The target is a bacterial Sel1 repeat family protein.

Target sequence: MLFELGMTYATGRDVPADLVSAHKWFNLAAMKGNRDAVRYRKEISEEMTSADIAEAQRAAREWLTMQ

Starting nanobody, numbered sequentially along the chain: QVQLVESGGSLVQPGGSLRLSCAASGRSISTDTVGWFRQAPGKEREFVAAINSDGGNTNYADSAKGRFTLSRDNTKNTVYLQMNSLKPDDTAVYYCAAGDRIVPTRRPEKYDYWGQGTQVTVSS

Modelled complex:
């Protein structure tokens, strides 16, 4: 599930924390109406550079074209 | 009503070690990010370290890296800061803080609850 992937990468549970990946998965979950993904995307964005956020947004768009 | 109580602060010699505890009451902090901040006399409060709810994501100030280690015991509703290789510059009042966040942050305004502090003094 997209939201669970975002949580996994944000919290570092079972994998090293990776906020770029977390942001990507929260973006995709938010597009499907997940309100918690919107909240947590905002939270993690406060700890990311603008370059990291741009990369996460690009990665989310790329994932959508591969479906 | 949430209370955070720090303990473990003491006088130690340079090179010594201390373990600080931050015990919560009034609610569980097992789902919170917990941070440690410190303030020396005449200085601004500064970030030391923070740990997320399950311990998988930590953030350490440069001054703490390699010397300080965070851990948590959710069965005791408590977070610990193990401080090794202490230096006179580590002398400060240490505060713990908790906030409803999934990632650690250096920003004190993102923490909702604060303890009263415990004094750490590193001196010969």
């Amino acid at each position: 599930m997209l939201f669970e992937l975002g949580m996994t990468y944000a919290t570092g549970r079972d994998v090293p924390a990776d906020l770029v990946s977390a942001h990507k998965w929260f973006n995709l979950a938010a597009m499907k109406g997940n309100r918690d993904a919107v909240r947590y995307r905002k939270e993690i964005s406060e700890e990311m550079t603008s370059a990291d956020i741009a990369e996460a947004q690009r990665a989310a768009r790329e994932w959508l074209t591969m479906q | 009503q949430v209370q955070l109580v720090e303990s473990g602060g003491s006088l130690v010699q340079p090179g010594g070690s201390l373990r600080l505890s931050c015990a919560a009451s009034g609610r569980s902090i097992s789902t919170d990010t917990v941070g440690w901040f410190r303030q020396a006399p005449g200085k601004e409060r500064e970030f030391v370290a923070a740990i997320n709810s399950d311990g998988g994501n930590t953030n350490y100030a440069d001054s703490a890296k390699g010397r300080f280690t965070l851990s948590r015991d959710n069965t005791k509703n408590t977070v610990y800061l193990q401080m090794n290789s202490l230096k006179p510059d580590d002398t400060a009042v240490y505060y713990c803080a908790a906030g409803d966040r999934i990632v650690p942050t250096r920003r004190p305004e993102k923490y909702d609850y604060w303890g009263q502090g415990t004094q750490v003094t590193v001196s010969s």

All structures and binding effects described here are computed predictions that experiments would have to confirm.

## Variant 1: G56D and V103L

Nanobody Gly56, in CDR2, only grazes target Thr11 and Gly12. Val103, in CDR3, packs against target Ala10, Glu43 and Ile44 and hydrogen-bonds to Glu43 through its backbone. Replacing them with aspartate and leucine is expected to hurt binding severely, and the starting design remains the current lead. No reliable bound structure emerges. Leucine may be too long for the space valine fills, or position 56 may need glycine's small size and flexibility.

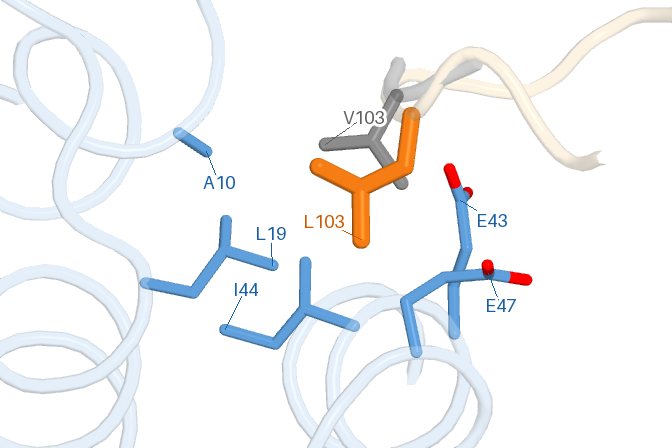
V103L laid onto the earlier pose near target Ala10, Glu43 and Ile44, with the old side chain gray, the new one orange and target residues blue. The close-ups each come from a single predicted structure, whose polar contacts are dashed; the text counts only contacts that most of the models share.

## Variant 2: G56E and V103K

The same nanobody positions now take charged residues: glutamate beside target Thr11 and Gly12, and lysine where valine meets Ala10, Glu43 and Ile44. A large loss of binding is predicted, with no dependable placement on the target. Although acidic target residues lie nearby, lysine probably substitutes poorly for a compact hydrophobic group. Gly56 changes too, so the cause is uncertain.

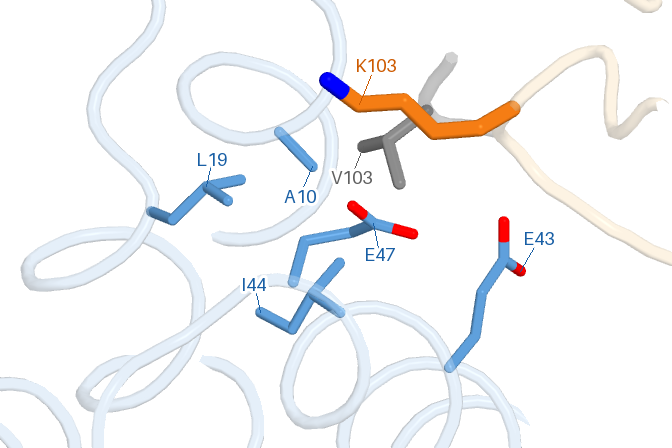
V103K near target Ala10, Glu43, Ile44 and Glu47.

## Variant 3: N52H and I102W

Nanobody Asn52, in CDR2, hydrogen-bonds to the backbone of target Thr11. Ile102, in CDR3, packs against target Met7, Phe26 and Tyr40 and makes a backbone hydrogen bond to Glu43. Introducing histidine and tryptophan is expected to hurt greatly. The complex is no longer modelled with confidence. Tryptophan is hydrophobic but may be too bulky here, while histidine may not reproduce asparagine's hydrogen-bond geometry.

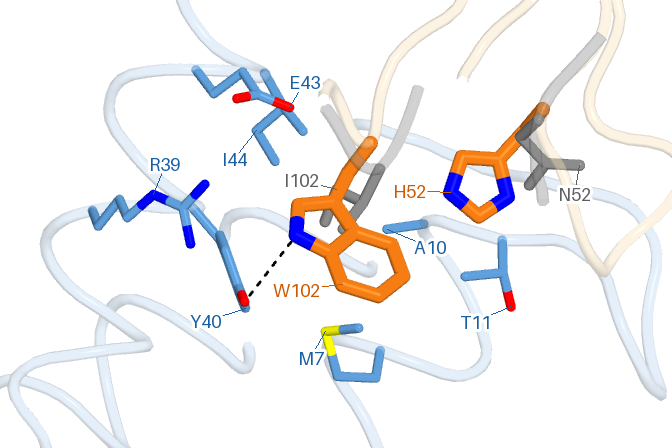
I102W and N52H with target Met7, Ala10, Thr11, Tyr40 and Glu43.

## Variant 4: N57I and I102K

Nanobody Asn57, in CDR2, hydrogen-bonds to the backbone of target Ala10, pairs backbone to backbone with Thr11, and rests against Thr11 and Ala17. It becomes isoleucine, while Ile102 becomes lysine at the target's Met7, Phe26 and Tyr40 patch. The pair is expected to hurt badly, and no credible binding mode is found. A plausible reason is mismatched polarity at both sites: a hydrogen-bonding amide disappears, and a charge enters nonpolar surroundings.

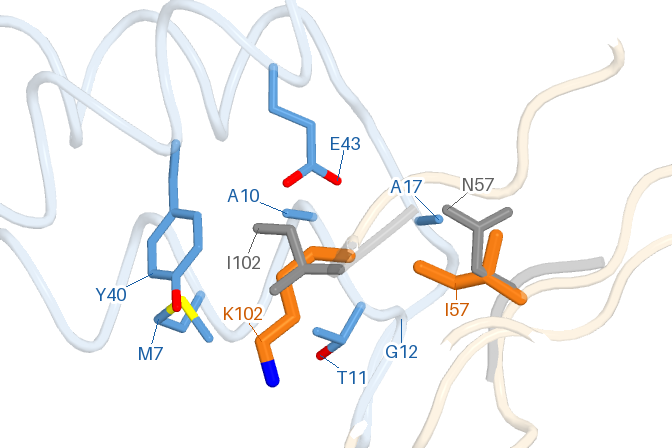
I102K and N57I laid onto the earlier pose near target Met7, Ala10, Thr11, Ala17 and Tyr40.

## Variant 5: D100E

Nanobody Asp100, in CDR3, forms a salt bridge with target Arg39. Lengthening it to glutamate is expected to help binding, and this variant becomes the current lead. Glu100 makes no persistent target contact, and neighbouring Arg101 loses its hydrogen bond to the backbone of target Glu43. These contacts do not explain the gain, but they suggest that the Arg39 salt bridge is dispensable.

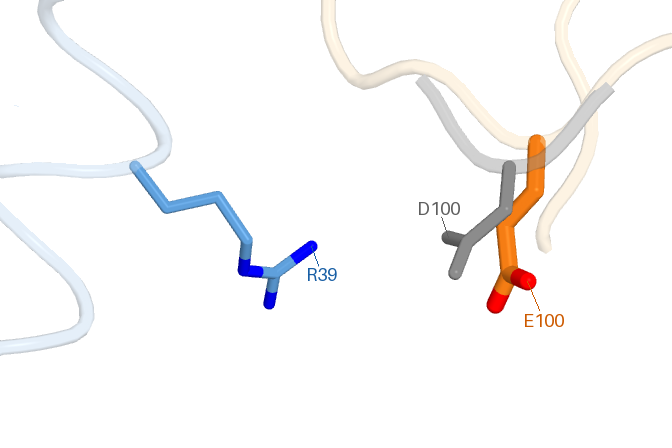
D100E beside target Arg39.

## Variant 6: N57P and I102T

Proline replaces nanobody Asn57, which bonds to the backbone at target Ala10 and Thr11, and threonine replaces Ile102 against Met7, Phe26 and Tyr40. Relative to the current lead, this is expected to hurt substantially. The prediction settles on no trustworthy complex. Proline lacks both a side-chain amide and a backbone NH, and threonine offers less hydrophobic surface than isoleucine, so either could be responsible.

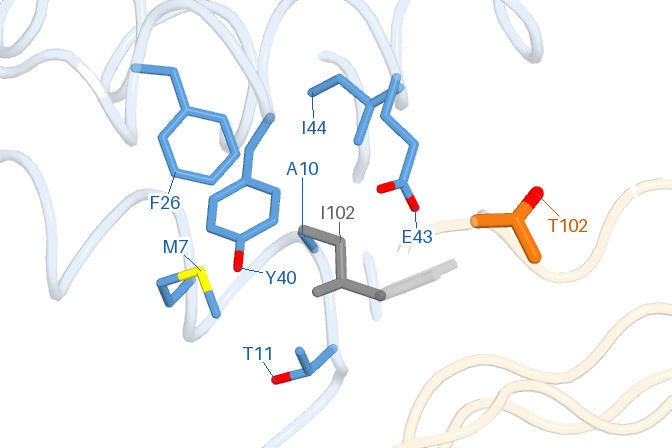
I102T laid onto the earlier pose near target Met7, Phe26 and Tyr40.

## Variant 7: N52A and I102V

Both mutations shorten a nanobody side chain: Asn52, which bonds to the backbone of target Thr11, and Ile102, which lies against Met7, Phe26 and Tyr40. Predicted binding falls sharply, and the nanobody's position becomes uncertain. Alanine cannot make the side-chain hydrogen bond, and valine may underfill the hydrophobic site. Their separate costs are unknown.

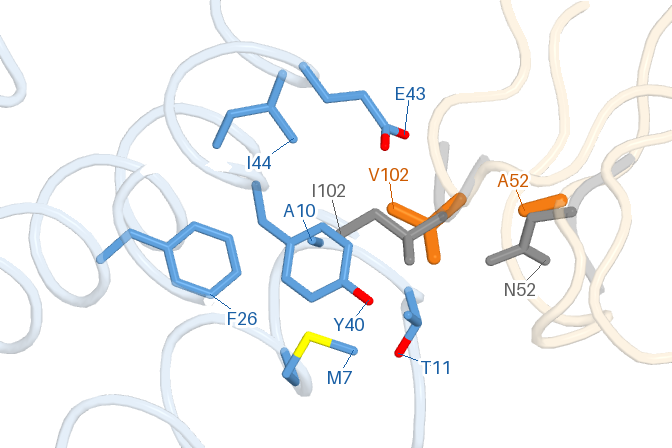
I102V and N52A laid onto the earlier pose near target Met7, Thr11, Phe26 and Tyr40.

## Variant 8: D54Y and P104I

Nanobody Asp54, in CDR2, forms a salt bridge with target Arg13, while Pro104, in CDR3, only brushes Glu47. Changing them to tyrosine and isoleucine is expected to hurt, so the current lead is kept.

Tyr54 trades the salt bridge for packing on target Met7 and Thr11, and Ile104 remains marginal to Glu47. Nanobody Arg107 exchanges packing on target Glu46 for salt bridges to Glu46 and Glu47. However, Asn57 loses its hydrogen bond to target Ala10 and its contact with Ala17. The new interactions apparently fail to offset weaker CDR2 anchoring, though removing proline may also loosen CDR3.

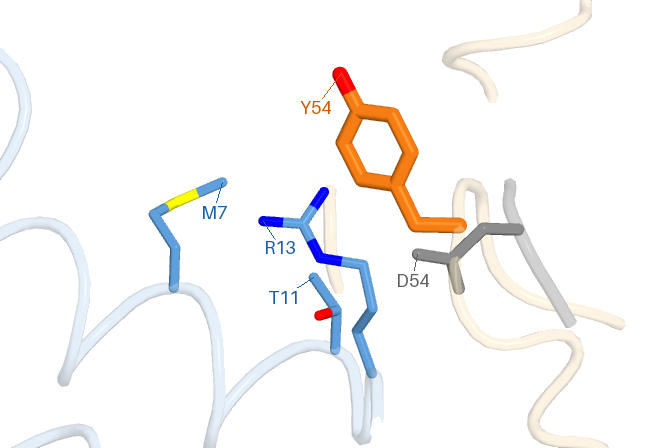
D54Y with target Met7, Thr11 and Arg13.

## Variant 9: V103T and T105R

Nanobody Val103 sits against target Ala10, Glu43 and Ile44, and Thr105 hydrogen-bonds to Glu47. Substituting threonine and arginine, respectively, is expected to hurt considerably. No convincing docked arrangement results. Threonine keeps valine's shape but puts a hydroxyl into a largely nonpolar contact. Arginine complements Glu47 in charge, yet may be too long to take over from threonine.

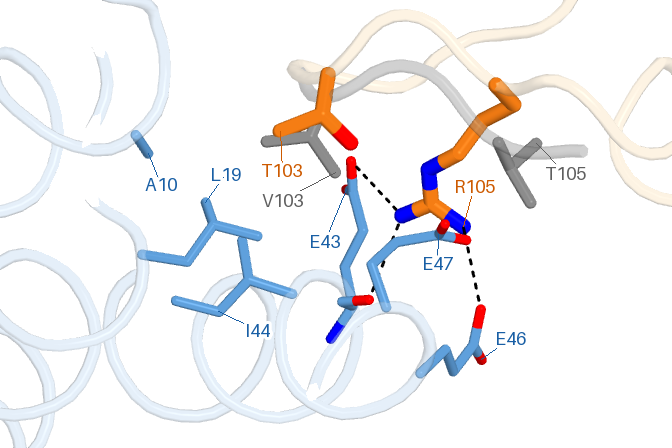
V103T and T105R near target Ala10, Glu43, Ile44 and Glu47.

## Variant 10: R101K and K110L

In the nanobody's CDR3, Arg101 packs on target Glu43 and forms salt bridges with Glu43, Glu46 and Glu47, while Lys110 pairs with Glu46. Lysine at 101 with leucine at 110 is expected to hurt binding heavily, leaving the bound geometry unresolved. Lysine retains the charge but probably bridges several carboxylates less well than arginine's broad guanidinium group. Leucine removes a positive charge facing the same acidic patch.

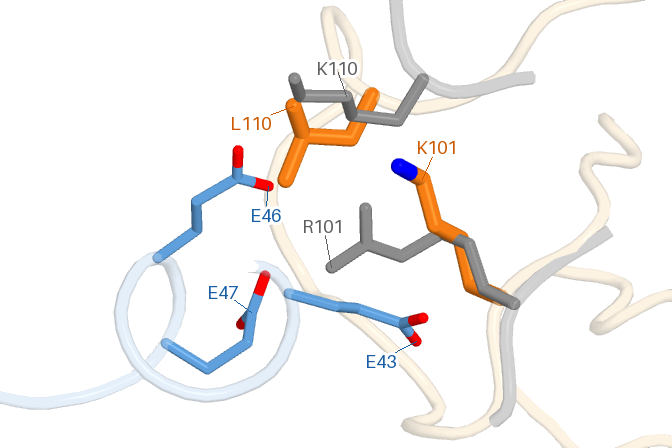
R101K and K110L with target Glu43, Glu46 and Glu47.

## Variant 11: I102Q and T105S

Glutamine replaces nanobody Ile102 at the target's Met7, Phe26 and Tyr40 patch, and serine replaces Thr105, the partner of target Glu47. The expected effect is a steep drop in binding, without a reliable model of the complex. Because serine keeps a hydroxyl, the polar glutamine on a hydrophobic surface is the likelier cause, although this variant does not isolate it.

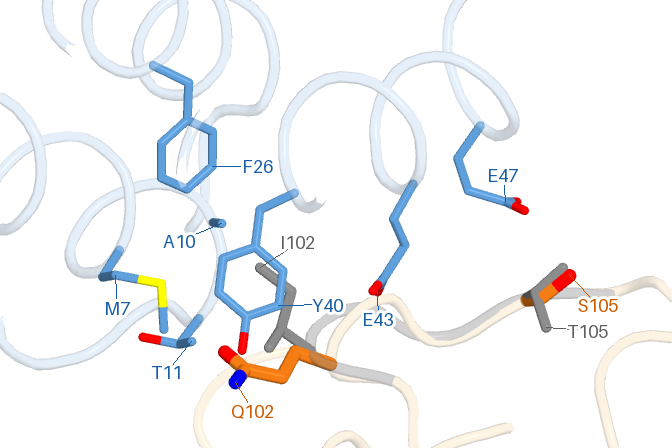
I102Q and T105S laid onto the earlier pose near target Met7, Phe26, Tyr40 and Glu47.

## Variant 12: N52L and N57M

The nanobody asparagines that hydrogen-bond to the target backbone at Ala10 and Thr11 become leucine and methionine. This too is expected to hurt greatly, and no well-defined complex is obtained. Neither side chain can replace an amide's hydrogen bonds. With CDR3 unchanged, the result suggests that this part of CDR2 matters in its own right.

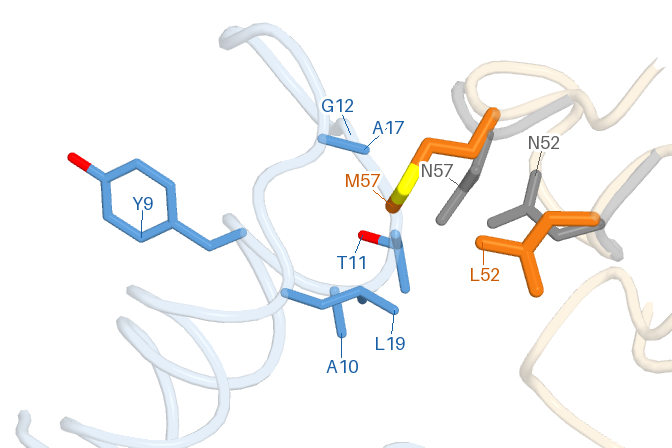
N57M and N52L laid onto the earlier pose near target Ala10, Thr11 and Ala17.

## Variant 13: N52D and V103T

These mutations preserve shape while altering chemistry at nanobody Asn52, which bonds to the backbone of target Thr11, and Val103, which contacts Ala10, Glu43 and Ile44. Together they are expected to hurt severely. The nanobody cannot be placed with confidence. Aspartate cannot donate a hydrogen bond to a backbone carbonyl as asparagine can. V103T also appears in variant 9, which casts suspicion on its added polarity without proving it responsible.

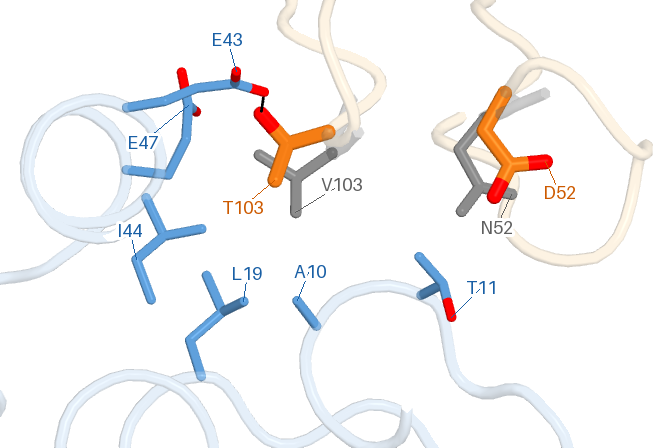
V103T and N52D near target Ala10, Thr11, Glu43 and Ile44.

## Variant 14: T31G and I102L

Nanobody Thr31, in CDR1, has no lasting target contact and becomes glycine. Ile102, against target Met7, Phe26 and Tyr40, becomes its isomer leucine. The combination is expected to help, and both mutations join the current lead.

Leu102 keeps that packing and the backbone hydrogen bond to target Glu43, and also reaches Ala10 and Thr11. Nanobody Val103 stops packing on Glu43, and Gly31 stays clear of the target. Leucine's branching, farther from the backbone, may fill the site better at the same size and hydrophobicity, although an indirect contribution from Gly31 remains possible.

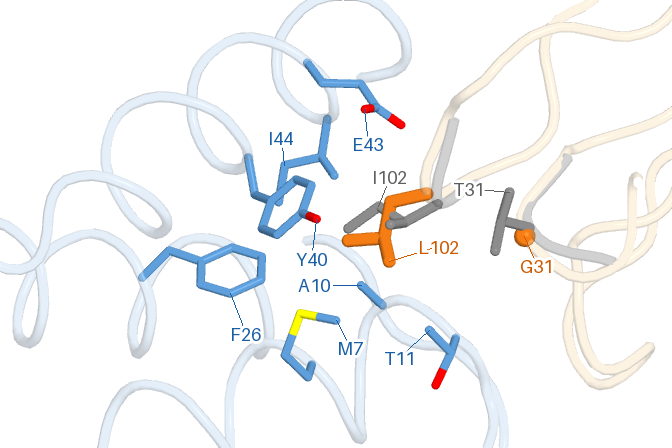
I102L and T31G with target Met7, Ala10, Thr11, Phe26 and Tyr40.

## Variant 15: N57L and L102H

Leucine replaces nanobody Asn57, which bonds to the backbone at target Ala10 and Thr11. Histidine replaces Leu102, which contacts target Met7, Ala10, Thr11, Phe26 and Tyr40. Binding is expected to suffer greatly, and no dependable complex is predicted. As in variant 4, the likely problem is lost hydrogen bonding at 57, added polarity at 102, or both.

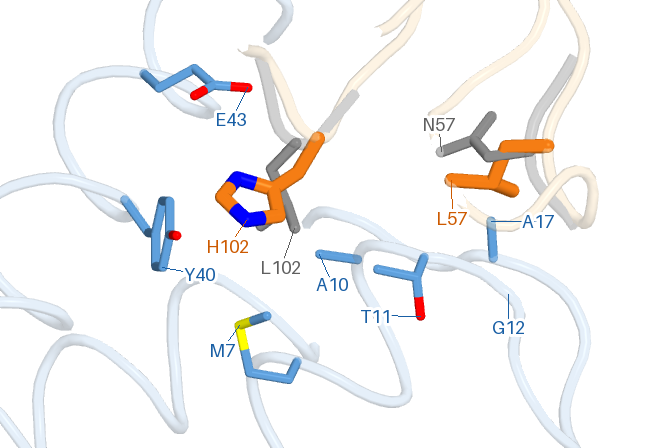
L102H and N57L laid onto the earlier pose near target Met7, Ala10, Thr11, Ala17 and Tyr40.

## Variant 16: T33V and G99A

Neither nanobody Thr33, in CDR1, nor Gly99, at the start of CDR3, makes a stable target contact. Changing them to valine and alanine is expected to help, and both are carried into the current lead. The new residues also stay off the target, but nanobody Val103 regains its packing on target Glu43. The benefit is presumably indirect: alanine may restrict CDR3's flexibility, or valine may improve packing within the nanobody.

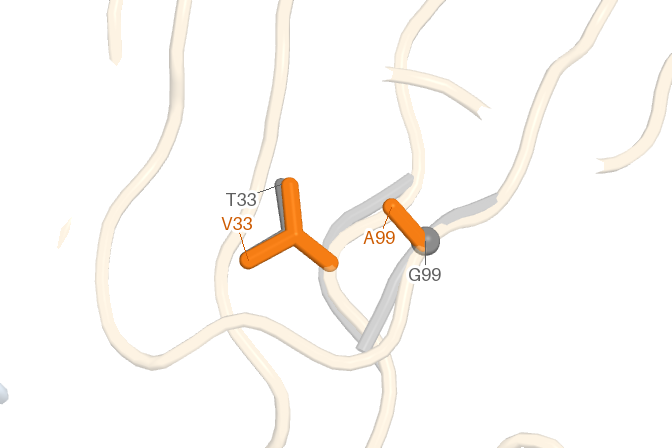
T33V and G99A, with no target residue close enough to be drawn.

## Variant 17: L102H

Histidine alone now replaces nanobody Leu102 against target Met7, Ala10, Thr11, Phe26 and Tyr40. The mutation is expected to hurt severely, so the current lead stands. No reliable binding mode survives. Here the loss can be assigned to position 102, where a flat, polar ring probably fits less well than a branched aliphatic chain. This mutation may also have been sufficient to cause the loss in variant 15.

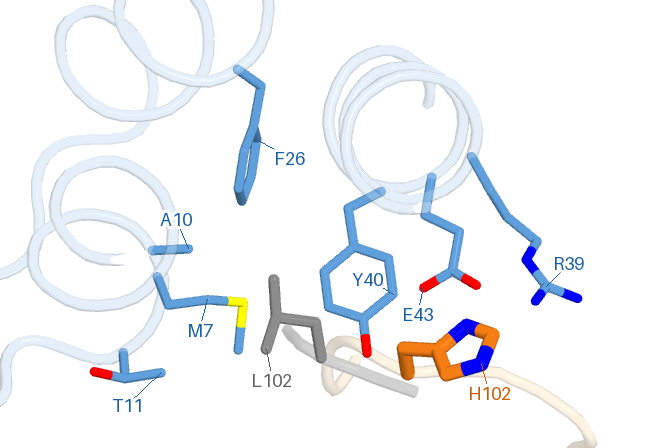
L102H near target Met7, Ala10, Thr11, Phe26 and Tyr40.

## Final design and target preferences

The best design is variant 16, which carries T31G, T33V, G99A, D100E and I102L. It has a confidently modelled interface and is predicted to bind far better than the starting nanobody.

Final sequence: QVQLVESGGSLVQPGGSLRLSCAASGRSISGDVVGWFRQAPGKEREFVAAINSDGGNTNYADSAKGRFTLSRDNTKNTVYLQMNSLKPDDTAVYYCAAAERLVPTRRPEKYDYWGQGTQVTVSS

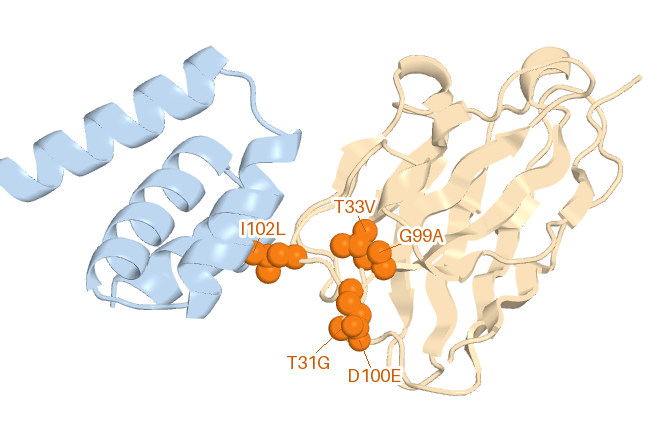
The final complex, with the target pale blue, the nanobody pale orange and side chains that differ from the start shown as orange spheres.

The predictions favor a compact aliphatic core in CDR3. Leucine at nanobody position 102 covers target Met7, Ala10, Thr11, Phe26 and Tyr40, and valine at 103 meets Ala10, Glu43 and Ile44. Both make backbone hydrogen bonds to Glu43.

Around this core, the favored contacts are polar. Nanobody Asn52 and Asn57 hold the target backbone at Ala10 and Thr11, and Asp54 pairs with Arg13. The target's acidic Glu43, Glu46 and Glu47 are matched by nanobody Arg101, with Arg107 and Lys110 bridging to Glu46 and Thr105 hydrogen-bonding to Glu47. A salt bridge to target Arg39 appears unnecessary, and modest changes at noncontacting loop positions can improve predicted binding.

The predictions argue against polar, charged or resized side chains at 102 and 103, replacing the asparagines at 52 and 57, and weakening the basic residues that face the glutamates. Most of these cautions rest on paired mutations, and only histidine at 102 is predicted to be harmful in a test of its own.